Questions About a Minibinder for the Ribosomal Protein bS6

The target is the small ribosomal subunit protein bS6 from Chloroflexota.

Target sequence: MRNYELTVIVSPEVEEEALEGAIDKVKQFVAAGGGQVTNVDIWGRRRLAYPIRKHLEGYYAVIQAQISQEALPELERNLKLSEDVIRYLLVRLDA

Starting binder sequence: GKELTISAEIYREDDYYEFDVYITFNGKDYVAEAYLSGDDEDLKELSDEELEELVADLMKLRFLYSQ

The two are predicted to dock like this:
Amino acid sequence: MRNYELTVIVSPEVEEEALEGAIDKVKQFVAAGGGQVTNVDIWGRRRLAYPIRKHLEGYYAVIQAQISQEALPELERNLKLSEDVIRYLLVRLDA
Amino acid sequence: GKELTISAEIYREDDYYEFDVYITFNGKDYVAEAYLSGDDEDLKELSDEELEELVADLMKLRFLYSQ
């Protein structure tokens, strides 16, 4: 298990009432691989440096979790299949 | 001080974009590893420099928002 920080950008087309649900699905992806979410911080609607699917904004959330290296491929596969998550950045802490 | 400098250096472009991220914060230096998925067609159209800027911008938000 290693400490990771997963930044997700959720589509602005997702209604604010559904935002927590979209983030809960991401947390479930982490848990399905045997990982443990340790913190979730929702930053809200932010301007994007580069457009994503022609959107200029998105909802930013940062998820801190312990994830094994062997679980990463399935986590990334699930994130790619999600229609709500339009971009993610996975950062390994403890460099 | 209040110095924050972040740069990213891409070193793999296969199915994943992998970066070394170099951070100077208040006179201290850090290195982190970052992974960005490349399935989005918009990402595949970006140059290496644009990808490095995107990662650096995302990391800046982490430092400014982290408490």

Every structure and every binding outcome described here is computed; none has been measured in a laboratory.

Tell me whether the substitutions leucine 36 to lysine, aspartate 40 to serine and leucine 61 to methionine leave the binder binding the target better or worse than the starting design. Worse, and by a wide margin, the prediction says. In the starting design, the binder's Leu36 in strand 3 lies against the target's Arg87 and Leu89, Asp40 in the next loop forms a salt bridge with Arg87, and Leu61 in helix 2 rests on Trp43 and Tyr60. The model finds no dependable placement for the variant, so its new contacts can't be described. One likely reason is charge: the lysine brings a positive charge towards Arg87 while the serine removes a negative one. The starting design remains the running best.

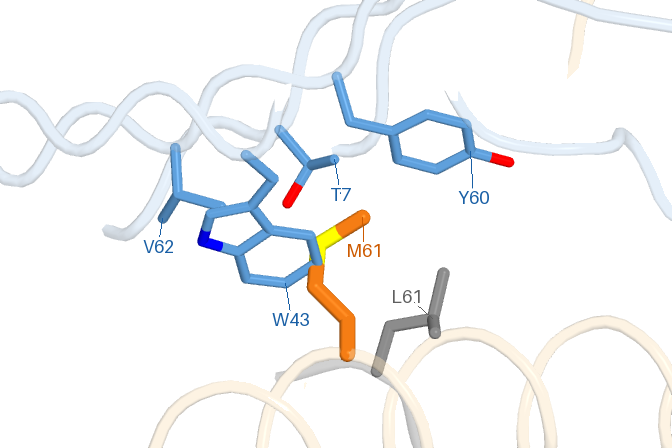
Leucine 61 to methionine, with the old side chain in gray, the new one in orange and the target's Thr7, Trp43, Tyr60 and Val62 in blue; the variant is laid onto the earlier design's pose. Only one of the repeated predictions is pictured each time, with dashes for its possible hydrogen bonds; the text counts only contacts that most of the models share.

Is the pair alanine 34 to phenylalanine and methionine 59 to tyrosine likely to be harmful to binding? Yes, likely very harmful. The binder's Ala34, in strand 3, only brushes the target's Leu89, Leu90 and Val91, while Met59, in helix 2, sits firmly against Leu89 and Val91. Once both are changed, the predicted position of the binder becomes uncertain. Perhaps there is too little room for a large ring where a small alanine was, though the two substitutions can't be told apart. Neither is kept.

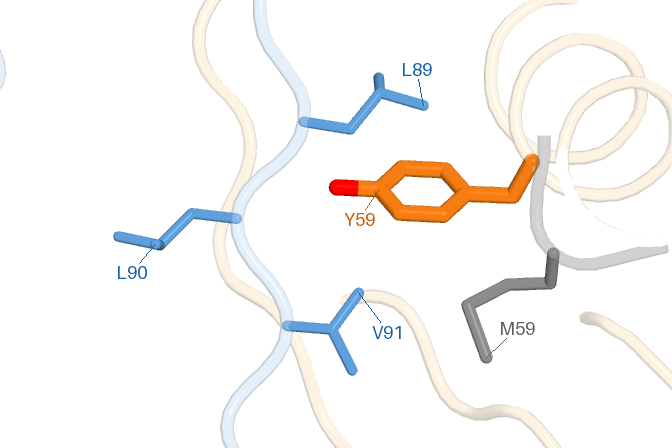
Methionine 59 to tyrosine, shown with the target's Leu89, Leu90 and Val91.

Do valine 31 to methionine and aspartate 39 to asparagine improve binding, or are they a liability? Neither; the pair is predicted to be neutral. In the starting design neither residue has a lasting contact with the target, and Met31 in strand 3 still has none. Asn39, in the loop, does gain side-chain hydrogen bonds to the backbone of the target's Ser82 and Val85. Such bonds may be worth little if they merely replace bonds to water. The starting design stays the running best.

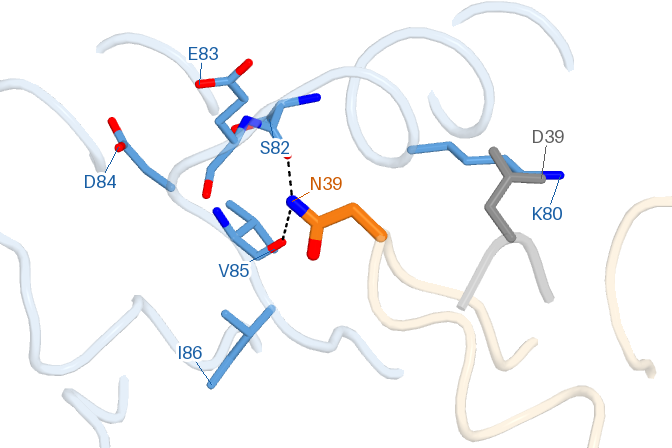
Aspartate 39 to asparagine, shown with the target's Lys80, Ser82, Glu83, Asp84, Val85 and Ile86; the old binder is laid onto the new pose.

Do tyrosine 16 to arginine, tyrosine 30 to arginine and tyrosine 35 to phenylalanine hurt the binder's binding? No, together they are predicted to help. Tyr16, in strand 2, packs against the target's Glu76 and hydrogen-bonds to it; Arg16 makes a salt bridge there instead. Arg30 just grazes Leu93, where Tyr30 had no steady contact. Phe35 keeps both the backbone pairing and the packing of Tyr35 on Leu90. Elsewhere the binder's Ala34 settles against Leu89, and Ser37 loses a hydrogen bond to Tyr88. The opposite charges of Arg16 and Glu76 plausibly contribute, but nothing here isolates them. All three substitutions are carried forward in the new running best.

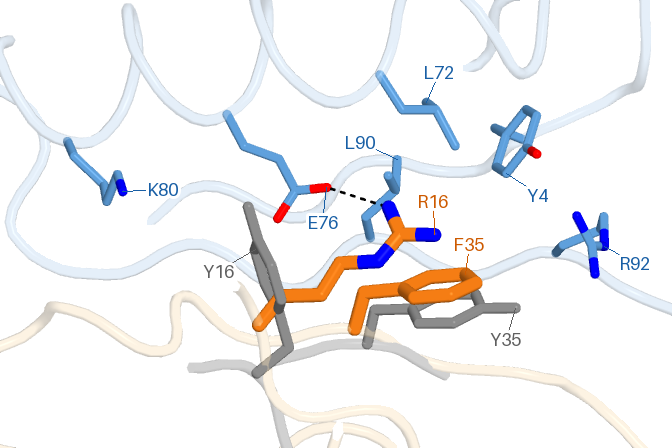
Tyrosine 35 to phenylalanine and tyrosine 16 to arginine, shown with the target's Tyr4, Leu72, Glu76, Lys80, Leu90 and Arg92.

Tell me whether alanine 32 to arginine, glutamate 33 to phenylalanine, leucine 36 to glutamine and leucine 43 to aspartate leave the binder binding the target better or worse than the running best. Far worse, by prediction. Three of these residues are in strand 3: Ala32 packs against the target's Leu93, Leu36 against Leu89, and Glu33 joins Arg92 through both a backbone hydrogen bond and a salt bridge. Leu43, in helix 1, lies on Arg87. With all four changed, no trustworthy arrangement emerges. A phenylalanine can't replace the charge that Glu33 offers Arg92, which may be part of the trouble. The running best is unchanged.

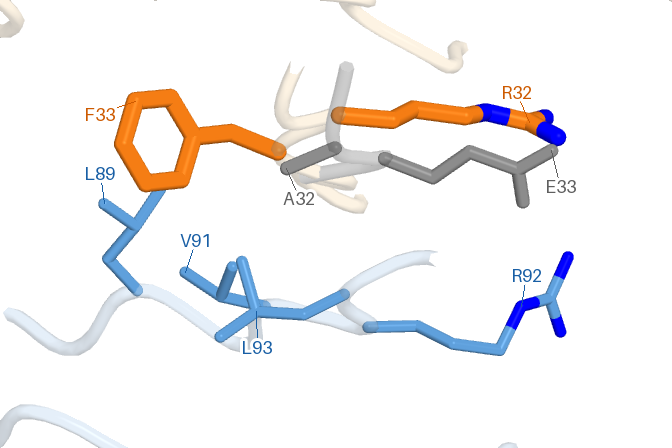
Glutamate 33 to phenylalanine and alanine 32 to arginine, shown with the target's Leu89, Val91, Arg92 and Leu93; the variant is laid onto the earlier design's pose.

Is leucine 36 to valine combined with leucine 58 to arginine likely to be harmful to binding? Yes, and the predicted harm is large. Leu36 in strand 3 and Leu58 in helix 2 both rest on the target's Leu89, and the model can't place the altered binder with any assurance. Valine is smaller than leucine but still nonpolar, so the more suspect partner is arginine, whose charge is a poor match for a leucine surface. That remains an inference, since the two were changed together. Both are dropped.

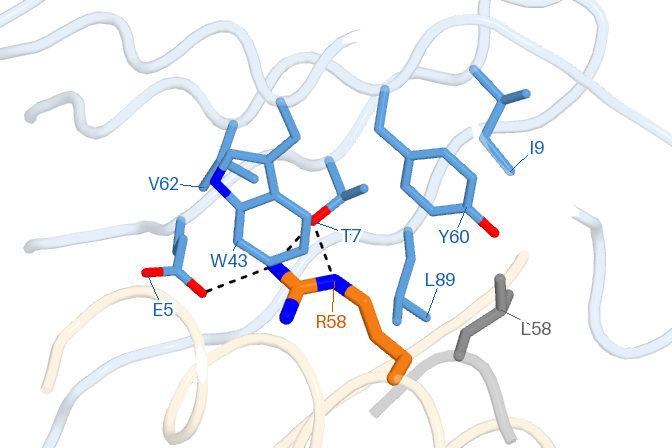
Leucine 58 to arginine, shown with the target's Glu5, Thr7, Ile9, Trp43, Tyr60, Val62 and Leu89.

Do aspartate 42 to glutamate and leucine 58 to glutamine improve binding, or are they a liability? Neither; binding is predicted to stay about level. Asp42, at helix 1, scarcely meets the target's Arg53 and Arg87. The longer Glu42 packs on Ile52 and Arg53, and its side chain hydrogen-bonds to the backbone of Arg53. Gln58 still lies against Leu89, as Leu58 did, but the binder's Leu43 comes away from Arg87. Perhaps the gain at 42 is offset by the more polar side chain at 58. The running best stays as it was.

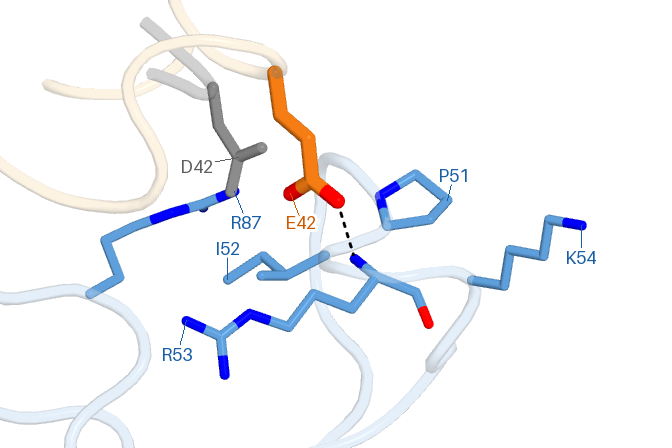
Aspartate 42 to glutamate, shown with the target's Pro51, Ile52, Arg53, Lys54 and Arg87.

Do arginine 16 to histidine and arginine 62 to tyrosine hurt the binder's binding? Yes, they are predicted to hurt it. Arg16's salt bridge with the target's Glu76 gives way to a histidine that only skims Glu76 and Lys80. In helix 2, Arg62 packs on Glu5 and forms a salt bridge with it; Tyr62 keeps a hydrogen bond to Glu5 and also packs on Trp43 and Val62. The extra packing doesn't rescue the variant, possibly because two charge pairs are gone. Both arginines stay in the running best.

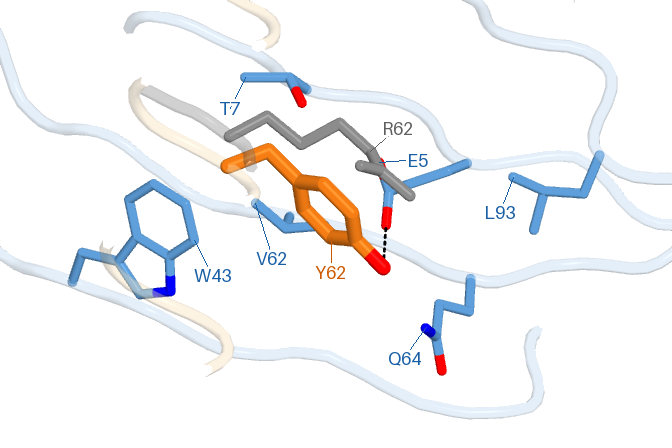
Arginine 62 to tyrosine, shown with the target's Glu5, Thr7, Trp43, Val62, Gln64 and Leu93.

Tell me whether alanine 32 to threonine and alanine 34 to methionine leave the binder binding the target better or worse than the running best. Much worse, according to the prediction. Both alanines are in strand 3, Ala32 against the target's Leu93 and Ala34 against Leu89. The variant's pose is too uncertain to show what replaces those contacts. Size at position 34 is a reasonable suspect, since methionine is much longer than alanine, but threonine at 32 changes at the same time. The two alanines remain.

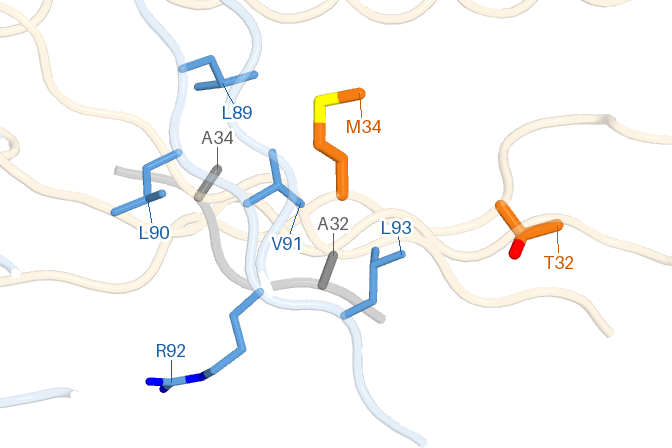
Alanine 34 to methionine and alanine 32 to threonine, shown with the target's Leu89, Leu90, Val91, Arg92 and Leu93; the variant is laid onto the earlier design's pose.

Is the set arginine 16 to lysine, aspartate 42 to glycine, arginine 62 to phenylalanine and tyrosine 65 to methionine likely to be harmful to binding? Yes, likely harmful to a large degree. In the running best, Arg16 and Arg62 hold the target's Glu76 and Glu5 by salt bridges, Asp42 hardly reaches Arg53 and Arg87, and Tyr65, in helix 2, packs on Trp43 and Arg46 and hydrogen-bonds to Arg46. The model offers no reliable view of the new contacts. Lysine at 16 keeps its positive charge, whereas phenylalanine at 62 can't pair with Glu5, so that loss may matter more. None of the four is adopted.

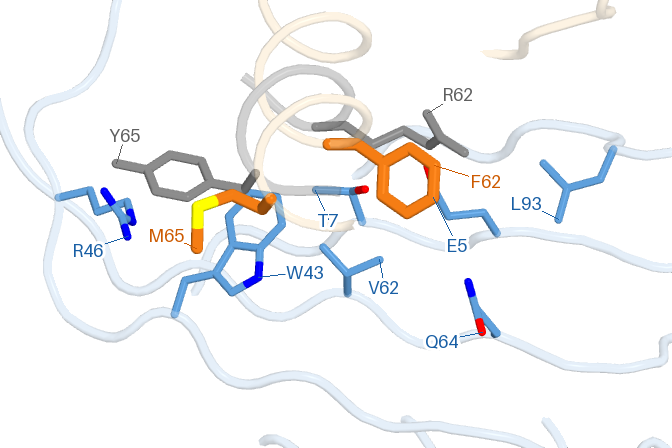
Arginine 62 to phenylalanine and tyrosine 65 to methionine, shown with the target's Glu5, Thr7, Trp43, Arg46, Val62, Gln64 and Leu93.

Do arginine 16 to leucine, aspartate 42 to glutamate and arginine 62 to tryptophan improve binding, or are they a liability? They're a liability, and a heavy one by prediction. Arg16 and Arg62 again start out paired with the target's Glu76 and Glu5, and Asp42 again barely meets Arg53 and Arg87. Where the altered side chains end up is unclear. The simplest inference is that leucine and tryptophan leave both glutamates without a charged partner. The running best carries on unchanged.

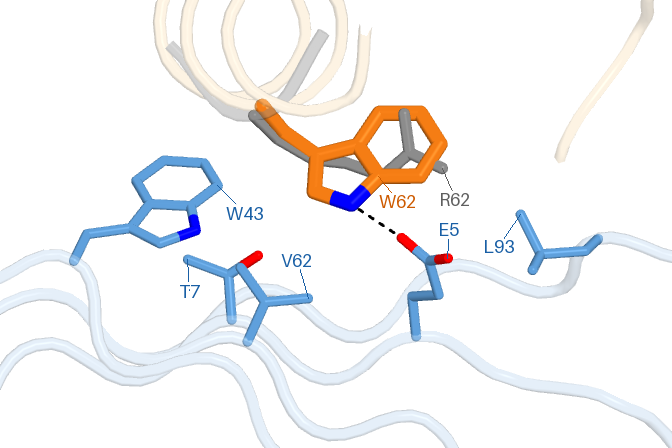
Arginine 62 to tryptophan, shown with the target's Glu5, Thr7, Trp43, Val62 and Leu93.

Do glutamate 33 to isoleucine, serine 37 to histidine, aspartate 40 to tryptophan and leucine 46 to phenylalanine hurt the binder's binding? Yes, the prediction is that they hurt it badly. Glu33 forms a salt bridge with the target's Arg92 and Asp40 forms one with Arg87. Ser37, at the end of strand 3, packs on Tyr88, and Leu46, in a loop, on Tyr50. The variant has no settled pose to compare. Losing two acids that face arginines is a plausible cause, though four changes at once leave the blame undivided. All four are set aside.

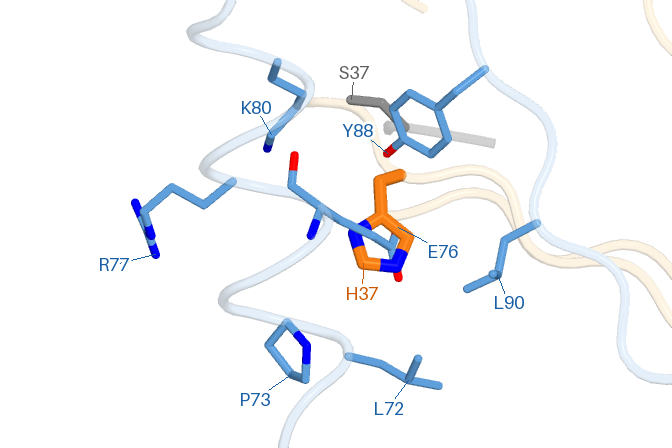
Serine 37 to histidine, shown with the target's Leu72, Pro73, Glu76, Arg77, Lys80, Tyr88 and Leu90; the variant is laid onto the earlier design's pose.

Tell me whether glutamate 33 to aspartate, leucine 46 to methionine and arginine 62 to aspartate leave the binder binding the target better or worse than the running best. Worse, it is predicted. Asp33 keeps everything Glu33 has with the target's Arg92: the backbone hydrogen bond, the packing and the salt bridge. Met46 still packs on Tyr50. The visible change is at 62, where a salt bridge with Glu5 becomes two negative charges close together. Their repulsion is the likeliest reason, although the other two substitutions aren't ruled out. The running best holds.

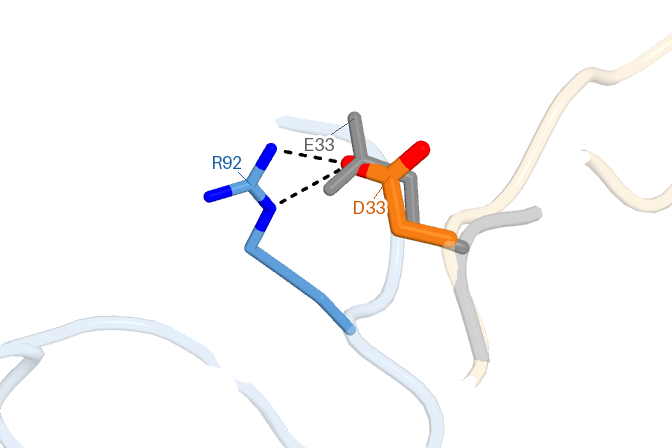
Glutamate 33 to aspartate, shown with the target's Arg92.

Is the combination of arginine 30 to methionine, alanine 32 to glutamine, leucine 36 to alanine and leucine 54 to phenylalanine likely to be harmful to binding? Yes, likely harmful, with a large predicted drop. Arg30 only touches the edge of the target's Leu93, so it has little contact to lose. Ala32 packs on Leu93, Leu36 on Leu89, and Leu54, in helix 2, on Tyr50. No convincing pose shows what becomes of them. Alanine at 36 offers Leu89 less nonpolar surface, which may contribute. Nothing is carried forward.

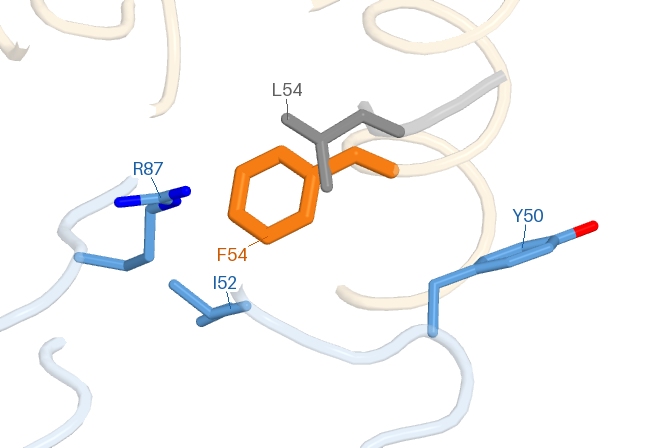
Leucine 54 to phenylalanine, shown with the target's Tyr50, Ile52 and Arg87.

Do arginine 16 to tyrosine and tyrosine 65 to histidine improve binding, or are they a liability? Neither; the prediction is neutral. Tyr16 packs on the target's Glu76 but no longer has a salt bridge. His65 gives up Arg46, keeps its packing on Trp43, and hydrogen-bonds to Asp41 and Trp43. The binder's Ala34 also loses its contact with Leu89. It may be that the new polar contacts at 65 make up for the charge pair lost at 16. The running best keeps Arg16 and Tyr65.

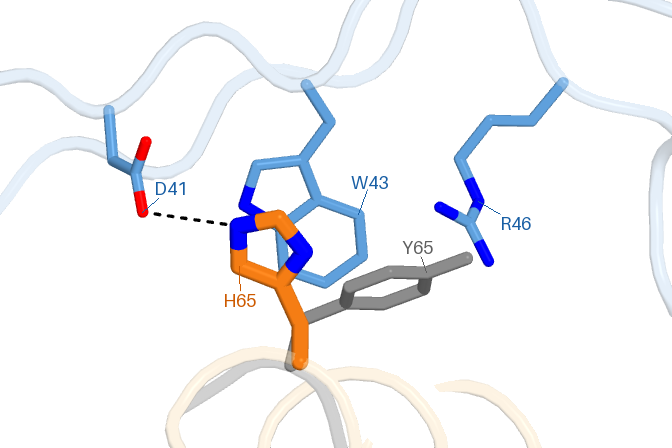
Tyrosine 65 to histidine, shown with the target's Asp41, Trp43 and Arg46.

Do leucine 58 to methionine and tyrosine 65 to histidine hurt the binder's binding? No, the pair is predicted to help. Leu58 packs only on the target's Leu89, while Met58 touches Thr7, Ile9, Arg87 and Leu89. His65 again trades Arg46 for hydrogen bonds to Asp41 and Trp43. The binder's Leu43 loses its packing on Arg87. Methionine's longer nonpolar chain may explain the wider contact, but the gain belongs to the pair. Both substitutions enter the new running best.

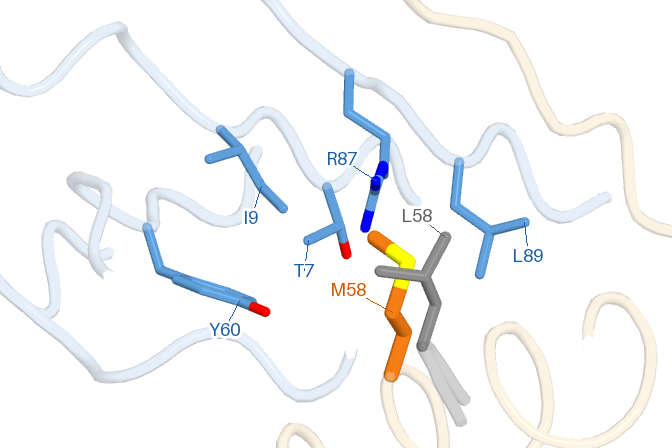
Leucine 58 to methionine, shown with the target's Thr7, Ile9, Tyr60, Arg87 and Leu89.

Tell me whether glutamate 53 to lysine and valine 55 to methionine leave the binder binding the target better or worse than the running best. Worse, by prediction. Both positions are in helix 2. Glu53 hydrogen-bonds to the target's Tyr50, and Lys53 finds no steady partner; Met55 stays on Leu89 as Val55 did. Further off, Ala34 loses Leu89, Ser37 its backbone hydrogen bond with Tyr88, and Asp39 its salt bridge with Arg53. The lost contacts fit the decline, but don't show which substitution causes it. Glu53 and Val55 are retained.

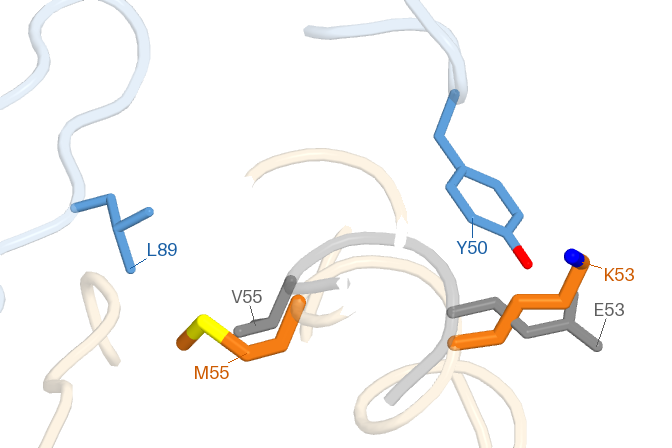
Valine 55 to methionine and glutamate 53 to lysine, shown with the target's Tyr50 and Leu89.

Is alanine 32 to valine together with aspartate 42 to glutamate likely to be harmful to binding? No, likely beneficial. Ala32 only skirts the target's Val91 and Arg92, whereas Val32 packs properly on Val91. Asp42 already packs on Ile52 and has a side-chain hydrogen bond to the backbone of Arg53; Glu42 keeps both and adds packing on Arg53. Arg30 also gains a side-chain hydrogen bond to the backbone of Leu93. Valine's larger nonpolar surface plausibly suits Val91, though the credit is shared. Both join the running best.

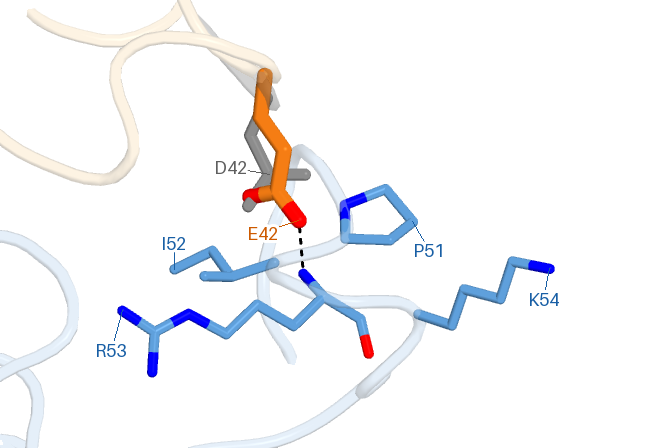
Aspartate 42 to glutamate, shown with the target's Pro51, Ile52, Arg53 and Lys54.

Do serine 37 to proline, lysine 44 to glutamine, leucine 46 to methionine and glutamate 53 to glutamine improve binding, or are they a liability? They improve it, the prediction says. Pro37 gives up Ser37's backbone hydrogen bond with the target's Tyr88 but packs on both Tyr88 and Lys80. Position 44, in helix 1, has no steady contact before or after. Met46 loses Tyr50, and Gln53 merely grazes it. Elsewhere, Asp39 gains a salt bridge with Lys80 and Asp40 one with Arg87, while Arg30 loses Leu93's backbone, Ala34 loses Leu89 and Leu36 loses Arg87. The new charge pairs may outweigh the losses, but no single substitution can be credited. All four are kept.

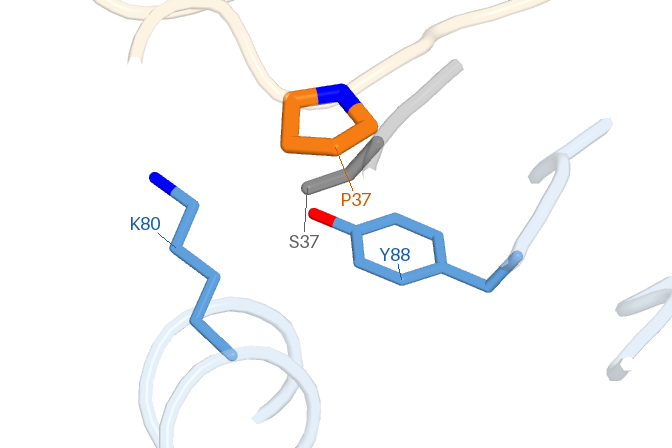
Serine 37 to proline, shown with the target's Lys80 and Tyr88.

That last variant is the overall best, and it is predicted to bind far better than the starting design.

Final binder sequence: GKELTISAEIYREDDRYEFDVYITFNGKDRVVEAFLPGDDEELQEMSDEELEQLVADMMKLRFLHSQ

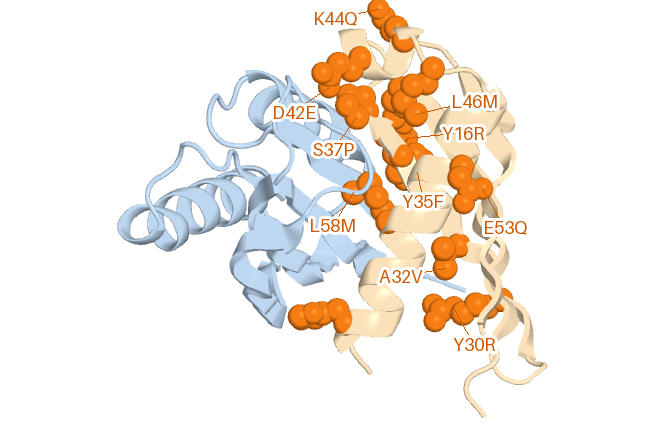
The whole final complex, with the target in pale blue, the binder in pale orange and the side chains that differ from the starting design as orange spheres.

What does this target want from a binder? The predictions favor a strand that pairs with the target's edge strand, backed by a helix with a nonpolar face. In strand 3, Glu33 and Phe35 pair through their backbones with the target's Arg92 and Leu90. An acid suits position 33, because Arg92 sits opposite; the variants with phenylalanine or isoleucine there fall far, always in company. Position 36 favors leucine, as lysine, glutamine, valine and alanine all appear in strongly weakened variants. Position 32 accepts valine, while arginine, threonine and glutamine appear only in failures. Position 34 seems best left small.

In helix 2, Met58, Met59 and Leu61 give the nonpolar contact that Leu89, Val91, Trp43 and Tyr60 call for. Position 58 tolerates glutamine in one level variant, but arginine looks risky. His65 suits the polar edge at Asp41 and Trp43.

Charge needs to be matched around the rim. Arg62 faces Glu5, and every variant that replaces it is predicted to be weaker, though never as a single change. Arg16 suits Glu76, with less certainty, since tyrosine there comes out level alongside His65. Acids at 39 and 40 can meet Lys80 and Arg87, and Glu42 reaches Arg53. What to avoid, on these predictions, is a negative charge near Glu5, a positive one facing Arg87, and bulk at position 34. Because nearly every lesson comes from substitutions made together, each is best tested alone before it is relied on.